# An antibody Fv against a virion structural protein, change by change

The surface in question belongs to a virion structural protein. It is a patchwork of loops and short stretches of strand, drawn from the middle of the chain and from both ends. Our binder was an antibody Fv, and no structure or outcome here was measured: all came from computational prediction.

The target sequence: MSDSFQKQLLSGSTSGIGIPINATTSGSANTIHTAHPTNLHECWIAFCNNSANDVLVTLAIGGTGSTNLIPLTIPAGRGLVPVINGLVYTGSVAIKAWAATTGAIVAYGFVNEIVTI

The starting Fv: VH: DVQLQESGPSLVKPSQTLSLTCSVTGDSSRFLGWSWIRKFPGNRLEYMGYVLYDEKASYNPSLKSRISITRDTSKNQYYLDLNSVTTEDTATYYCANAGGSYWGQGTLVTVSA VL: DIVLTQSPATLSVTPGNSVSLSCRASQSVKKYLHWYQQKSHESPRLLIKFASELHSGIPSRFSGSGSGTDFTLSINSVETEDFGMYFCQQNQKLPFTFGGGTKLEIK

Here is the predicted structure of the unmutated complex.
Amino acid sequence: MSDSFQKQLLSGSTSGIGIPINATTSGSANTIHTAHPTNLHECWIAFCNNSANDVLVTLAIGGTGSTNLIPLTIPAGRGLVPVINGLVYTGSVAIKAWAATTGAIVAYGFVNEIVTI
Amino acid sequence: DVQLQESGPSLVKPSQTLSLTCSVTGDSSRFLGWSWIRKFPGNRLEYMGYVLYDEKASYNPSLKSRISITRDTSKNQYYLDLNSVTTEDTATYYCANAGGSYWGQGTLVTVSA
Amino acid sequence: DIVLTQSPATLSVTPGNSVSLSCRASQSVKKYLHWYQQKSHESPRLLIKFASELHSGIPSRFSGSGSGTDFTLSINSVETEDFGMYFCQQNQKLPFTFGGGTKLEIK
Repeated sequence: MSDSFQKQLLSGSTSGIGIPINATTSGSANTIHTAHPTNLHECWIAFCNNSANDVLVTLAIGGTGSTNLIPLTIPAGRGLVPVINGLVYTGSVAIKAWAATTGAIVAYGFVNEIVTI
Repeated sequence: DVQLQESGPSLVKPSQTLSLTCSVTGDSSRFLGWSWIRKFPGNRLEYMGYVLYDEKASYNPSLKSRISITRDTSKNQYYLDLNSVTTEDTATYYCANAGGSYWGQGTLVTVSA
Repeated sequence: DIVLTQSPATLSVTPGNSVSLSCRASQSVKKYLHWYQQKSHESPRLLIKFASELHSGIPSRFSGSGSGTDFTLSINSVETEDFGMYFCQQNQKLPFTFGGGTKLEIK
């Protein structure tokens, strides 16, 4: 009789450990999460910068065209920096990223899956 | 209080287009997508495809260029078009919401010369 | 395509006894495995969603378990209205697929 909410891991994660964003180009972008084909995925994602310098990271959501990109600079030394804050996706949308510096950025987060009728 | 009902021809000739309508009554405002499923003789079910609330559709590759699923929000109706049918398309056709909790009663379509 | 293999094809049971139906996926479907019942001349009826979550209005004698590739539908103390076909269905990966079904019949 009811909808359900189920927390789950980012699809790119094993056991909730961080997802390295080692790719430096859009063509090699790392997949952080792929939303379900028909259910809603409320995504919560943060980046950690393990290097000594600020790093530009580009999120690509549902493609790599100019309207799909979110560039952001992730500061060094700031722990988990929120980058997607409860935005909702479906239709198998992929959330991918690449970083200006390889080996610096790690993604963490979770998903609330919303199954509606 | 949501009901789905399939309508359309029960007999279609080979090479023609099978066109079915799913009419929805009641409050379906929370549905995220609408799907078509068919059941062949011998109890084999096939998920044909779906259309989402943003009108993007996805189809079973086995039906590929033959299938179209669309919606008319103003009429609360969803449509299946299956082109170039053969006798192997004879089946009972169901419409359902994407979550699978509501199904129409099904309509048997026979493809025969 | 992800192939769902259901076993046994037919299961004969005396009402009051318990049964388990198996569904095996050719690759992981995580928790995206759902169970449907279909009686003669009726539409499919959703029983269990996400492998183990009982759908609204379904009697508690139905339960599901499993994840990944191996799934089980259990019916505790089968009642006469439970006879019919049972299908598993995955919606992890396109195309979505159904299993071949298990017929539950009176012994």

Numbering runs sequentially along each chain, without an antibody numbering scheme. A script made each mutant from the best design so far, the incumbent.

## Heavy-chain S101A

When introduced into this binder, heavy-chain S101A had no appreciable effect on predicted binding. The starting Fv could not be placed reliably on the target, so we had no old contacts to compare. The new CDR-H3 alanine rested against target I117, but brought no advantage, and serine stayed.

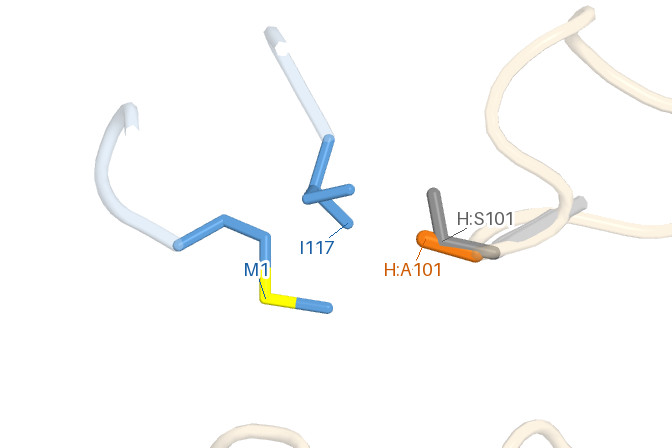
Heavy-chain S101A near target M1 and I117, with the old side chain gray, the new one orange and target residues blue. Throughout, dashed lines are the polar contacts of just the one model drawn; some don't hold up in repeat predictions, and the text doesn't count them.

## Heavy-chain L52N

As a result of heavy-chain L52N, predicted affinity increased. This CDR-H2 change swapped a hydrophobic side chain for a polar amide, which only grazed target T90. So faint a contact hardly explained the gain, but the mutant became the incumbent.

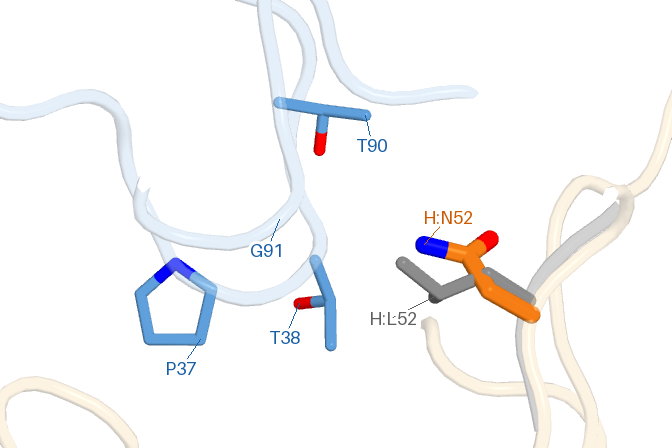
Heavy-chain L52N with target P37, T38, T90 and G91.

## Heavy-chain G99Q

For heavy-chain G99Q, the computed result was a gain in binding over the incumbent. The CDR-H3 glycine had just brushed target I117. Glutamine lay against that residue and hydrogen-bonded to target N39. Its reach and its amide, which can both donate and accept hydrogen bonds, probably suited this polar loop. It was kept.

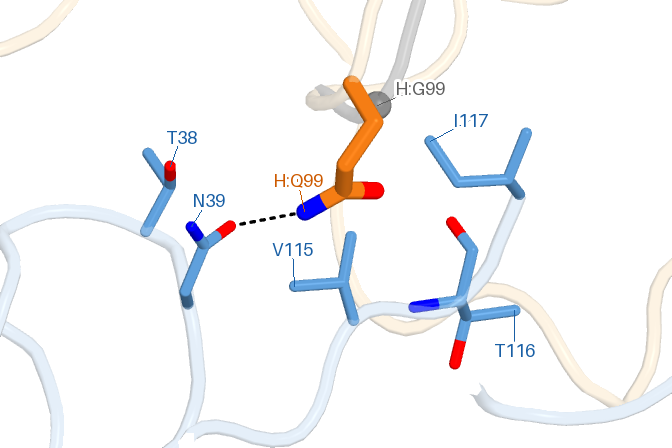
Heavy-chain G99Q with target T38, N39, V115, T116 and I117.

## Heavy-chain A98L/G100L

Heavy-chain A98L/G100L came out ahead of the incumbent in predicted binding. In CDR-H3, L98 leaned on target T38 as alanine had, while position 100 made no lasting contact before or after. Leucine may have covered the threonine more fully, or the pair may have steadied the loop. We could not divide the credit, and both changes went forward.

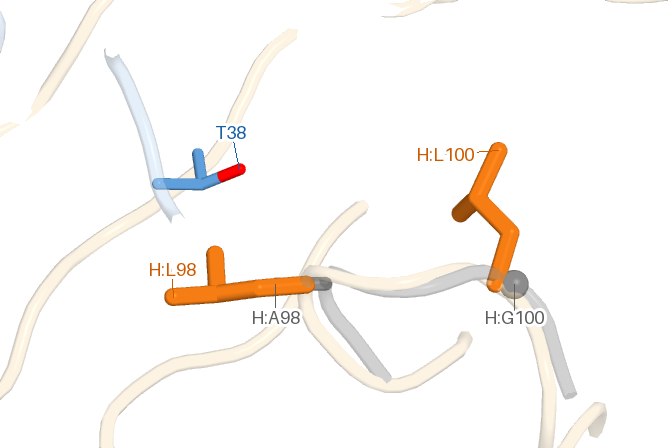
Heavy-chain A98L/G100L with target T38.

## Light-chain Y32R

Introducing light-chain Y32R impaired predicted binding. The CDR-L1 tyrosine had hydrogen-bonded to target Q8 and E113 while lying against H36 and E113. Arginine kept the H36 contact and formed a salt bridge with E113, but lost Q8. Light-chain K49 and F50 also picked up contacts. Apparently none of this replaced a rigid ring with a well-placed hydroxyl, and tyrosine stayed.

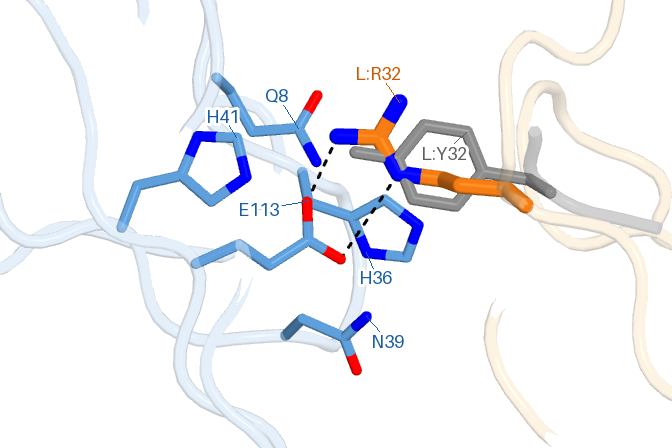
Light-chain Y32R with target Q8, H36, N39, H41 and E113.

## Heavy-chain R30Q/F31G

With heavy-chain R30Q/F31G, modelled affinity decreased. In CDR-H1, R30 had formed a salt bridge with target D3, and both residues had pressed against target T116. Neither replacement held on to the target. Heavy-chain L32 also left L40, and S101 left I117, while V2 and L32 met target M1. Removing a charge and a ring together probably unseated this edge, and the pair was dropped.

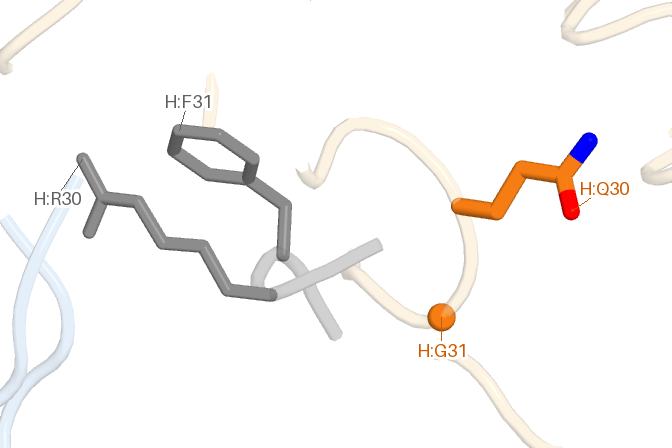
Heavy-chain R30Q/F31G, with the old binder laid onto the new pose and no target residue close enough to draw.

## Light-chain L94I

For light-chain L94I, the prediction was parity in binding with the incumbent. Both isomers sat against target P37 from CDR-L3, suggesting that the proline accepted either hydrophobic shape. A new contact between heavy-chain F31 and target M1 brought no evident benefit. Leucine remained.

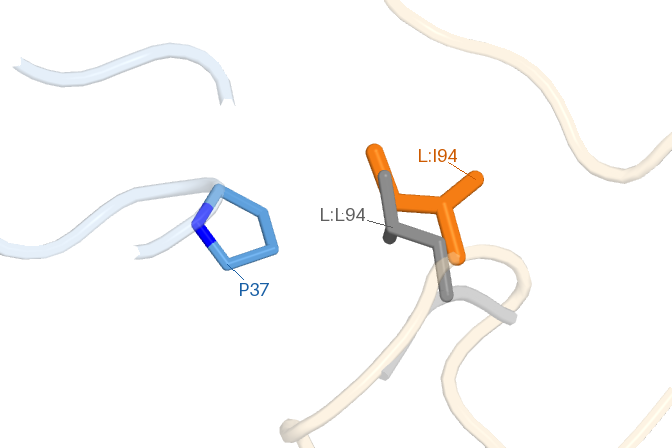
Light-chain L94I with target P37.

## Heavy-chain L32Y

Heavy-chain L32Y was predicted to bind better than the incumbent. The CDR-H1 leucine had touched target L40. Tyrosine preserved that contact, extended onto T38 and hydrogen-bonded to the T38 backbone. Elsewhere, heavy-chain Y102 took up a contact with target I117 as Q99 gave one up. Tyrosine likely suited a spot where nonpolar surface adjoins an available backbone group, and it was carried forward.

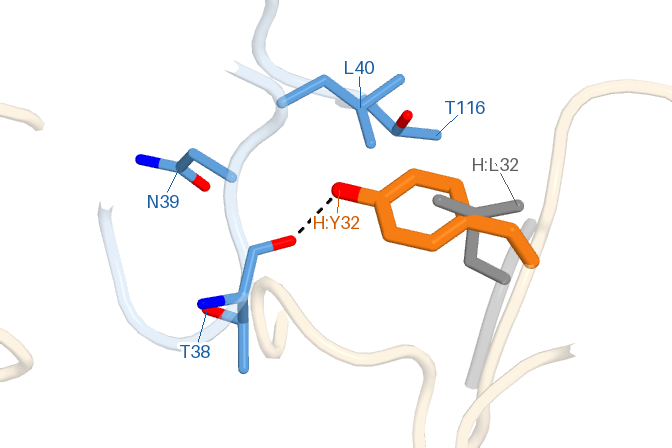
Heavy-chain L32Y with target T38, N39, L40 and T116.

## Heavy-chain N52F/Y53N

Once introduced, heavy-chain N52F/Y53N improved predicted binding. Where asparagine had skimmed target T90, phenylalanine settled against both T90 and G91. Its CDR-H2 neighbor at 53 stayed clear of the target in either form. Glycine leaves backbone exposed for a flat ring to cover, which may explain the gain, although neither change was tested alone. Hydrophobicity by itself seemed insufficient, since leucine had earlier lost to asparagine here. Both changes were kept.

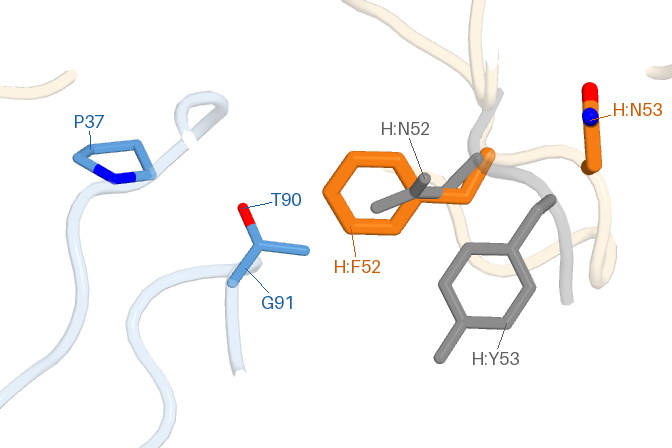
Heavy-chain N52F/Y53N with target P37, T90 and G91.

## Heavy-chain F31R/light-chain N91D

With heavy-chain F31R/light-chain N91D, predicted affinity held. R31 traded the ring's contact with target T116 for hydrogen bonds to the backbone of T116 and I117, while heavy-chain R30 lost its hold on those same residues. Target I117 also exchanged heavy-chain Y102 for Q99. In CDR-L3, position 91 retained its backbone hydrogen bond to target H36. Gains and losses seemed to cancel, and the incumbent stood.

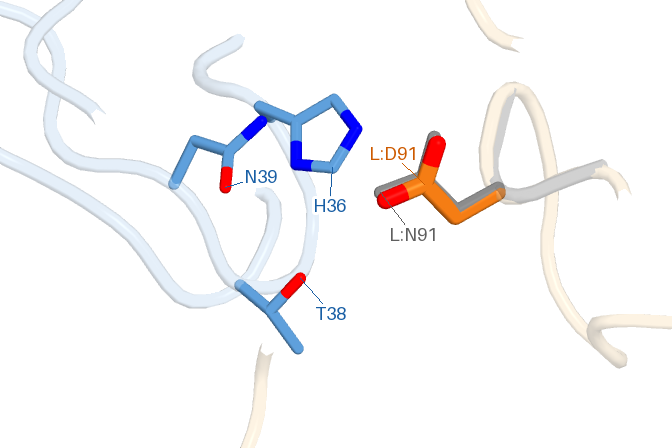
Light-chain N91D with target H36, T38 and N39.

## Heavy-chain S58A

The computed result for heavy-chain S58A was binding on a par with the incumbent. Neither residue at this CDR-H2 position engaged the target consistently, so removing the hydroxyl presumably cost the interface nothing. Serine stayed.

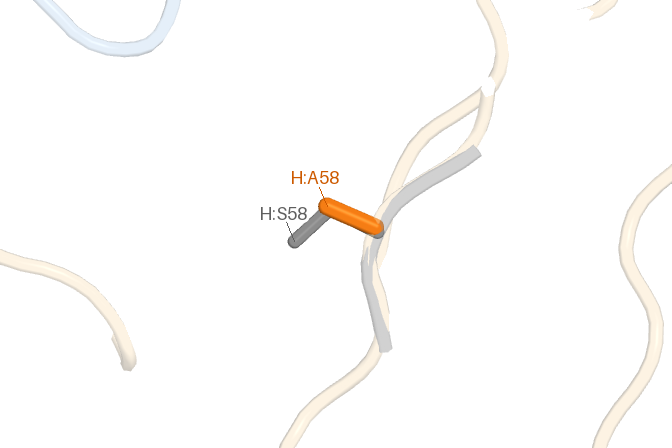
Heavy-chain S58A, with no target residue close enough to draw.

## Heavy-chain Q99R/light-chain F96L

Heavy-chain Q99R/light-chain F96L fell behind the incumbent in predicted binding. Q99 had hydrogen-bonded to target N39 and the T38 backbone. Arginine went instead to V115, I117 and the T116 backbone, and heavy-chain R30 and F31 shifted their side-chain contacts from T116 to I117. In CDR-L3, F96 had covered target P37 and T38, which the smaller leucine scarcely reached. Both changes loosened the hold on one loop, so either could have been responsible. Neither was kept.

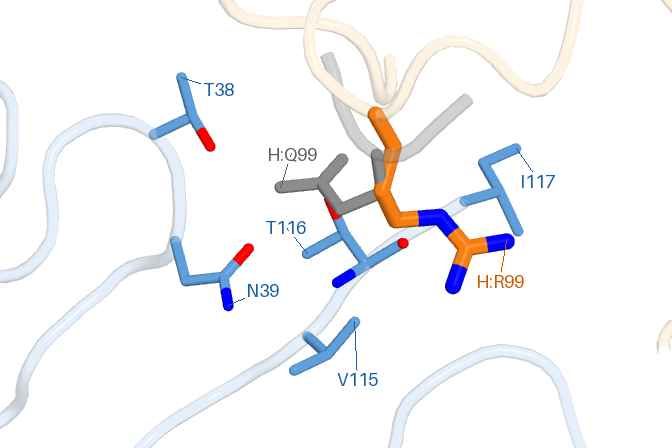
Heavy-chain Q99R with target T38, N39, V115, T116 and I117.

## Light-chain N91D

On its own, light-chain N91D left predicted binding about the same. Aspartate kept the backbone hydrogen bond to target H36 and also nestled against that residue. Heavy-chain Q99 gained target V115, while R30 lost T116. A bond made through backbone can survive a side-chain swap, which would explain the tolerance. Asparagine remained.

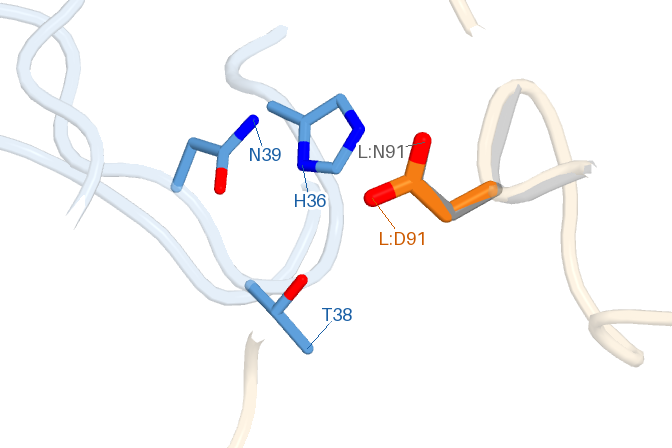
Light-chain N91D with target H36, T38 and N39.

## Light-chain Y32H/Q92G

As a result of light-chain Y32H/Q92G, computed affinity decreased. Histidine still lay against target H36 and E113 and hydrogen-bonded to E113 but, like arginine, missed Q8. Glycine gave up a marginal CDR-L3 contact with target P37. Heavy-chain contacts with T116 and I117 also thinned, while new contacts appeared at S4 and V115. The missing Q8 bond was a plausible cause, though the glycine may have contributed. The pair was set aside.

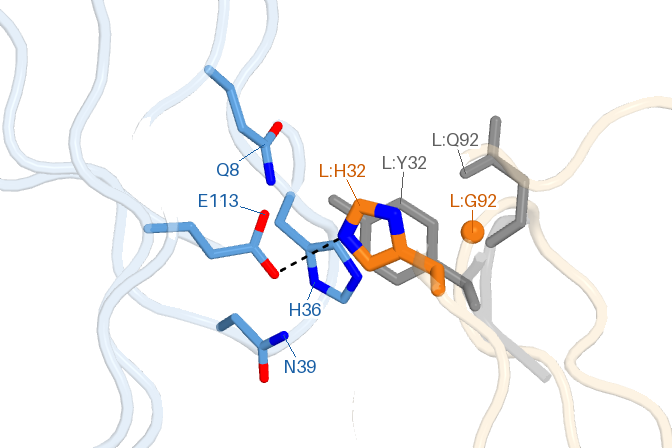
Light-chain Y32H/Q92G with target Q8, H36, N39 and E113.

## Heavy-chain Y32L

For heavy-chain Y32L, the prediction was a loss of binding relative to the incumbent. Leucine retained target L40 but gave up both the contact and the backbone hydrogen bond at T38. Heavy-chain F31 and Q99 also let go of T116, and Y102 of I117, although Q99 gained V115. This reversal supported the inference that reaching T38 made tyrosine valuable, and tyrosine stayed.

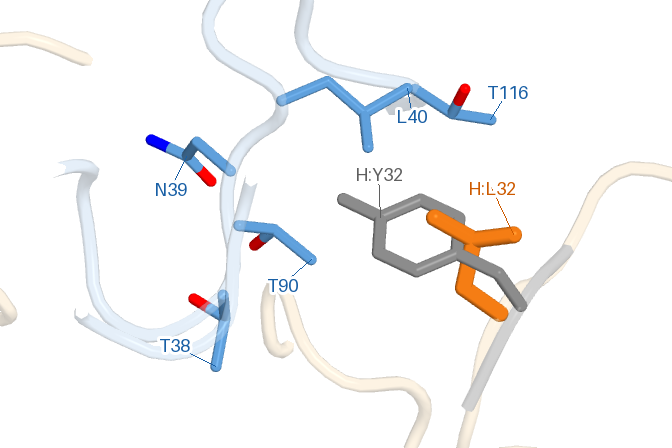
Heavy-chain Y32L with target T38, N39, L40, T90 and T116.

## What this target wants from a binder

The best design was the one that emerged from heavy-chain N52F/Y53N: VH: DVQLQESGPSLVKPSQTLSLTCSVTGDSSRFYGWSWIRKFPGNRLEYMGYVFNDEKASYNPSLKSRISITRDTSKNQYYLDLNSVTTEDTATYYCANLQLSYWGQGTLVTVSA VL: DIVLTQSPATLSVTPGNSVSLSCRASQSVKKYLHWYQQKSHESPRLLIKFASELHSGIPSRFSGSGSGTDFTLSINSVETEDFGMYFCQQNQKLPFTFGGGTKLEIK

It differed from the start by heavy-chain L32Y/L52F/Y53N/A98L/G99Q/G100L. It was predicted to bind far better, and its interface was modelled with confidence.

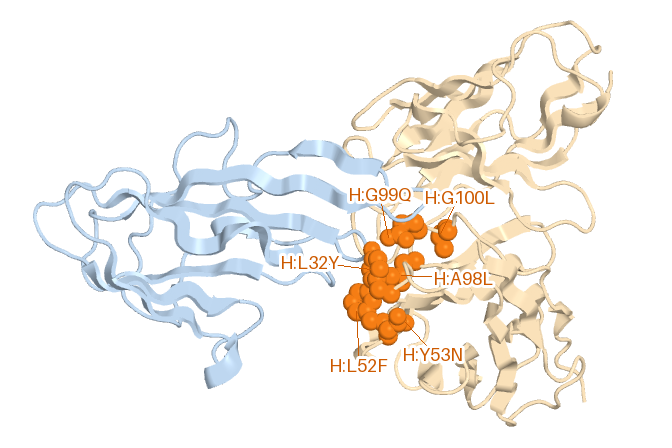
The whole final complex, with the target pale blue, the binder pale orange and side chains that differ from the start as orange spheres.

The predictions favored a close hold on the target stretch from H36 to L40, combining nonpolar cover with hydrogen bonds. In the heavy chain, that meant tyrosine at 32 and glutamine at 99, supported by Y50 and L98. In the light chain, it meant F96 over P37 and T38, leucine or isoleucine at 94, and asparagine or aspartate at 91.

Around that center, they favored light-chain tyrosine at 32, spanning target Q8, H36 and E113. The preferred design also placed an aromatic ring at heavy-chain 52 over T90 and G91, and a positive charge at heavy-chain 30 beside D3. Heavy-chain F31, S101 and Y102 and light-chain K49 and F50 covered the target's tail, V115 to I117.

The predictions argued against arginine at light-chain 32, despite its salt bridge, and against leucine at heavy-chain 32. They also disfavored heavy-chain R30Q/F31G, heavy-chain Q99R/light-chain F96L and light-chain Y32H/Q92G, each judged only as a pair. On this surface, they generally preferred side chains that could cover the target and hydrogen-bond to it at once.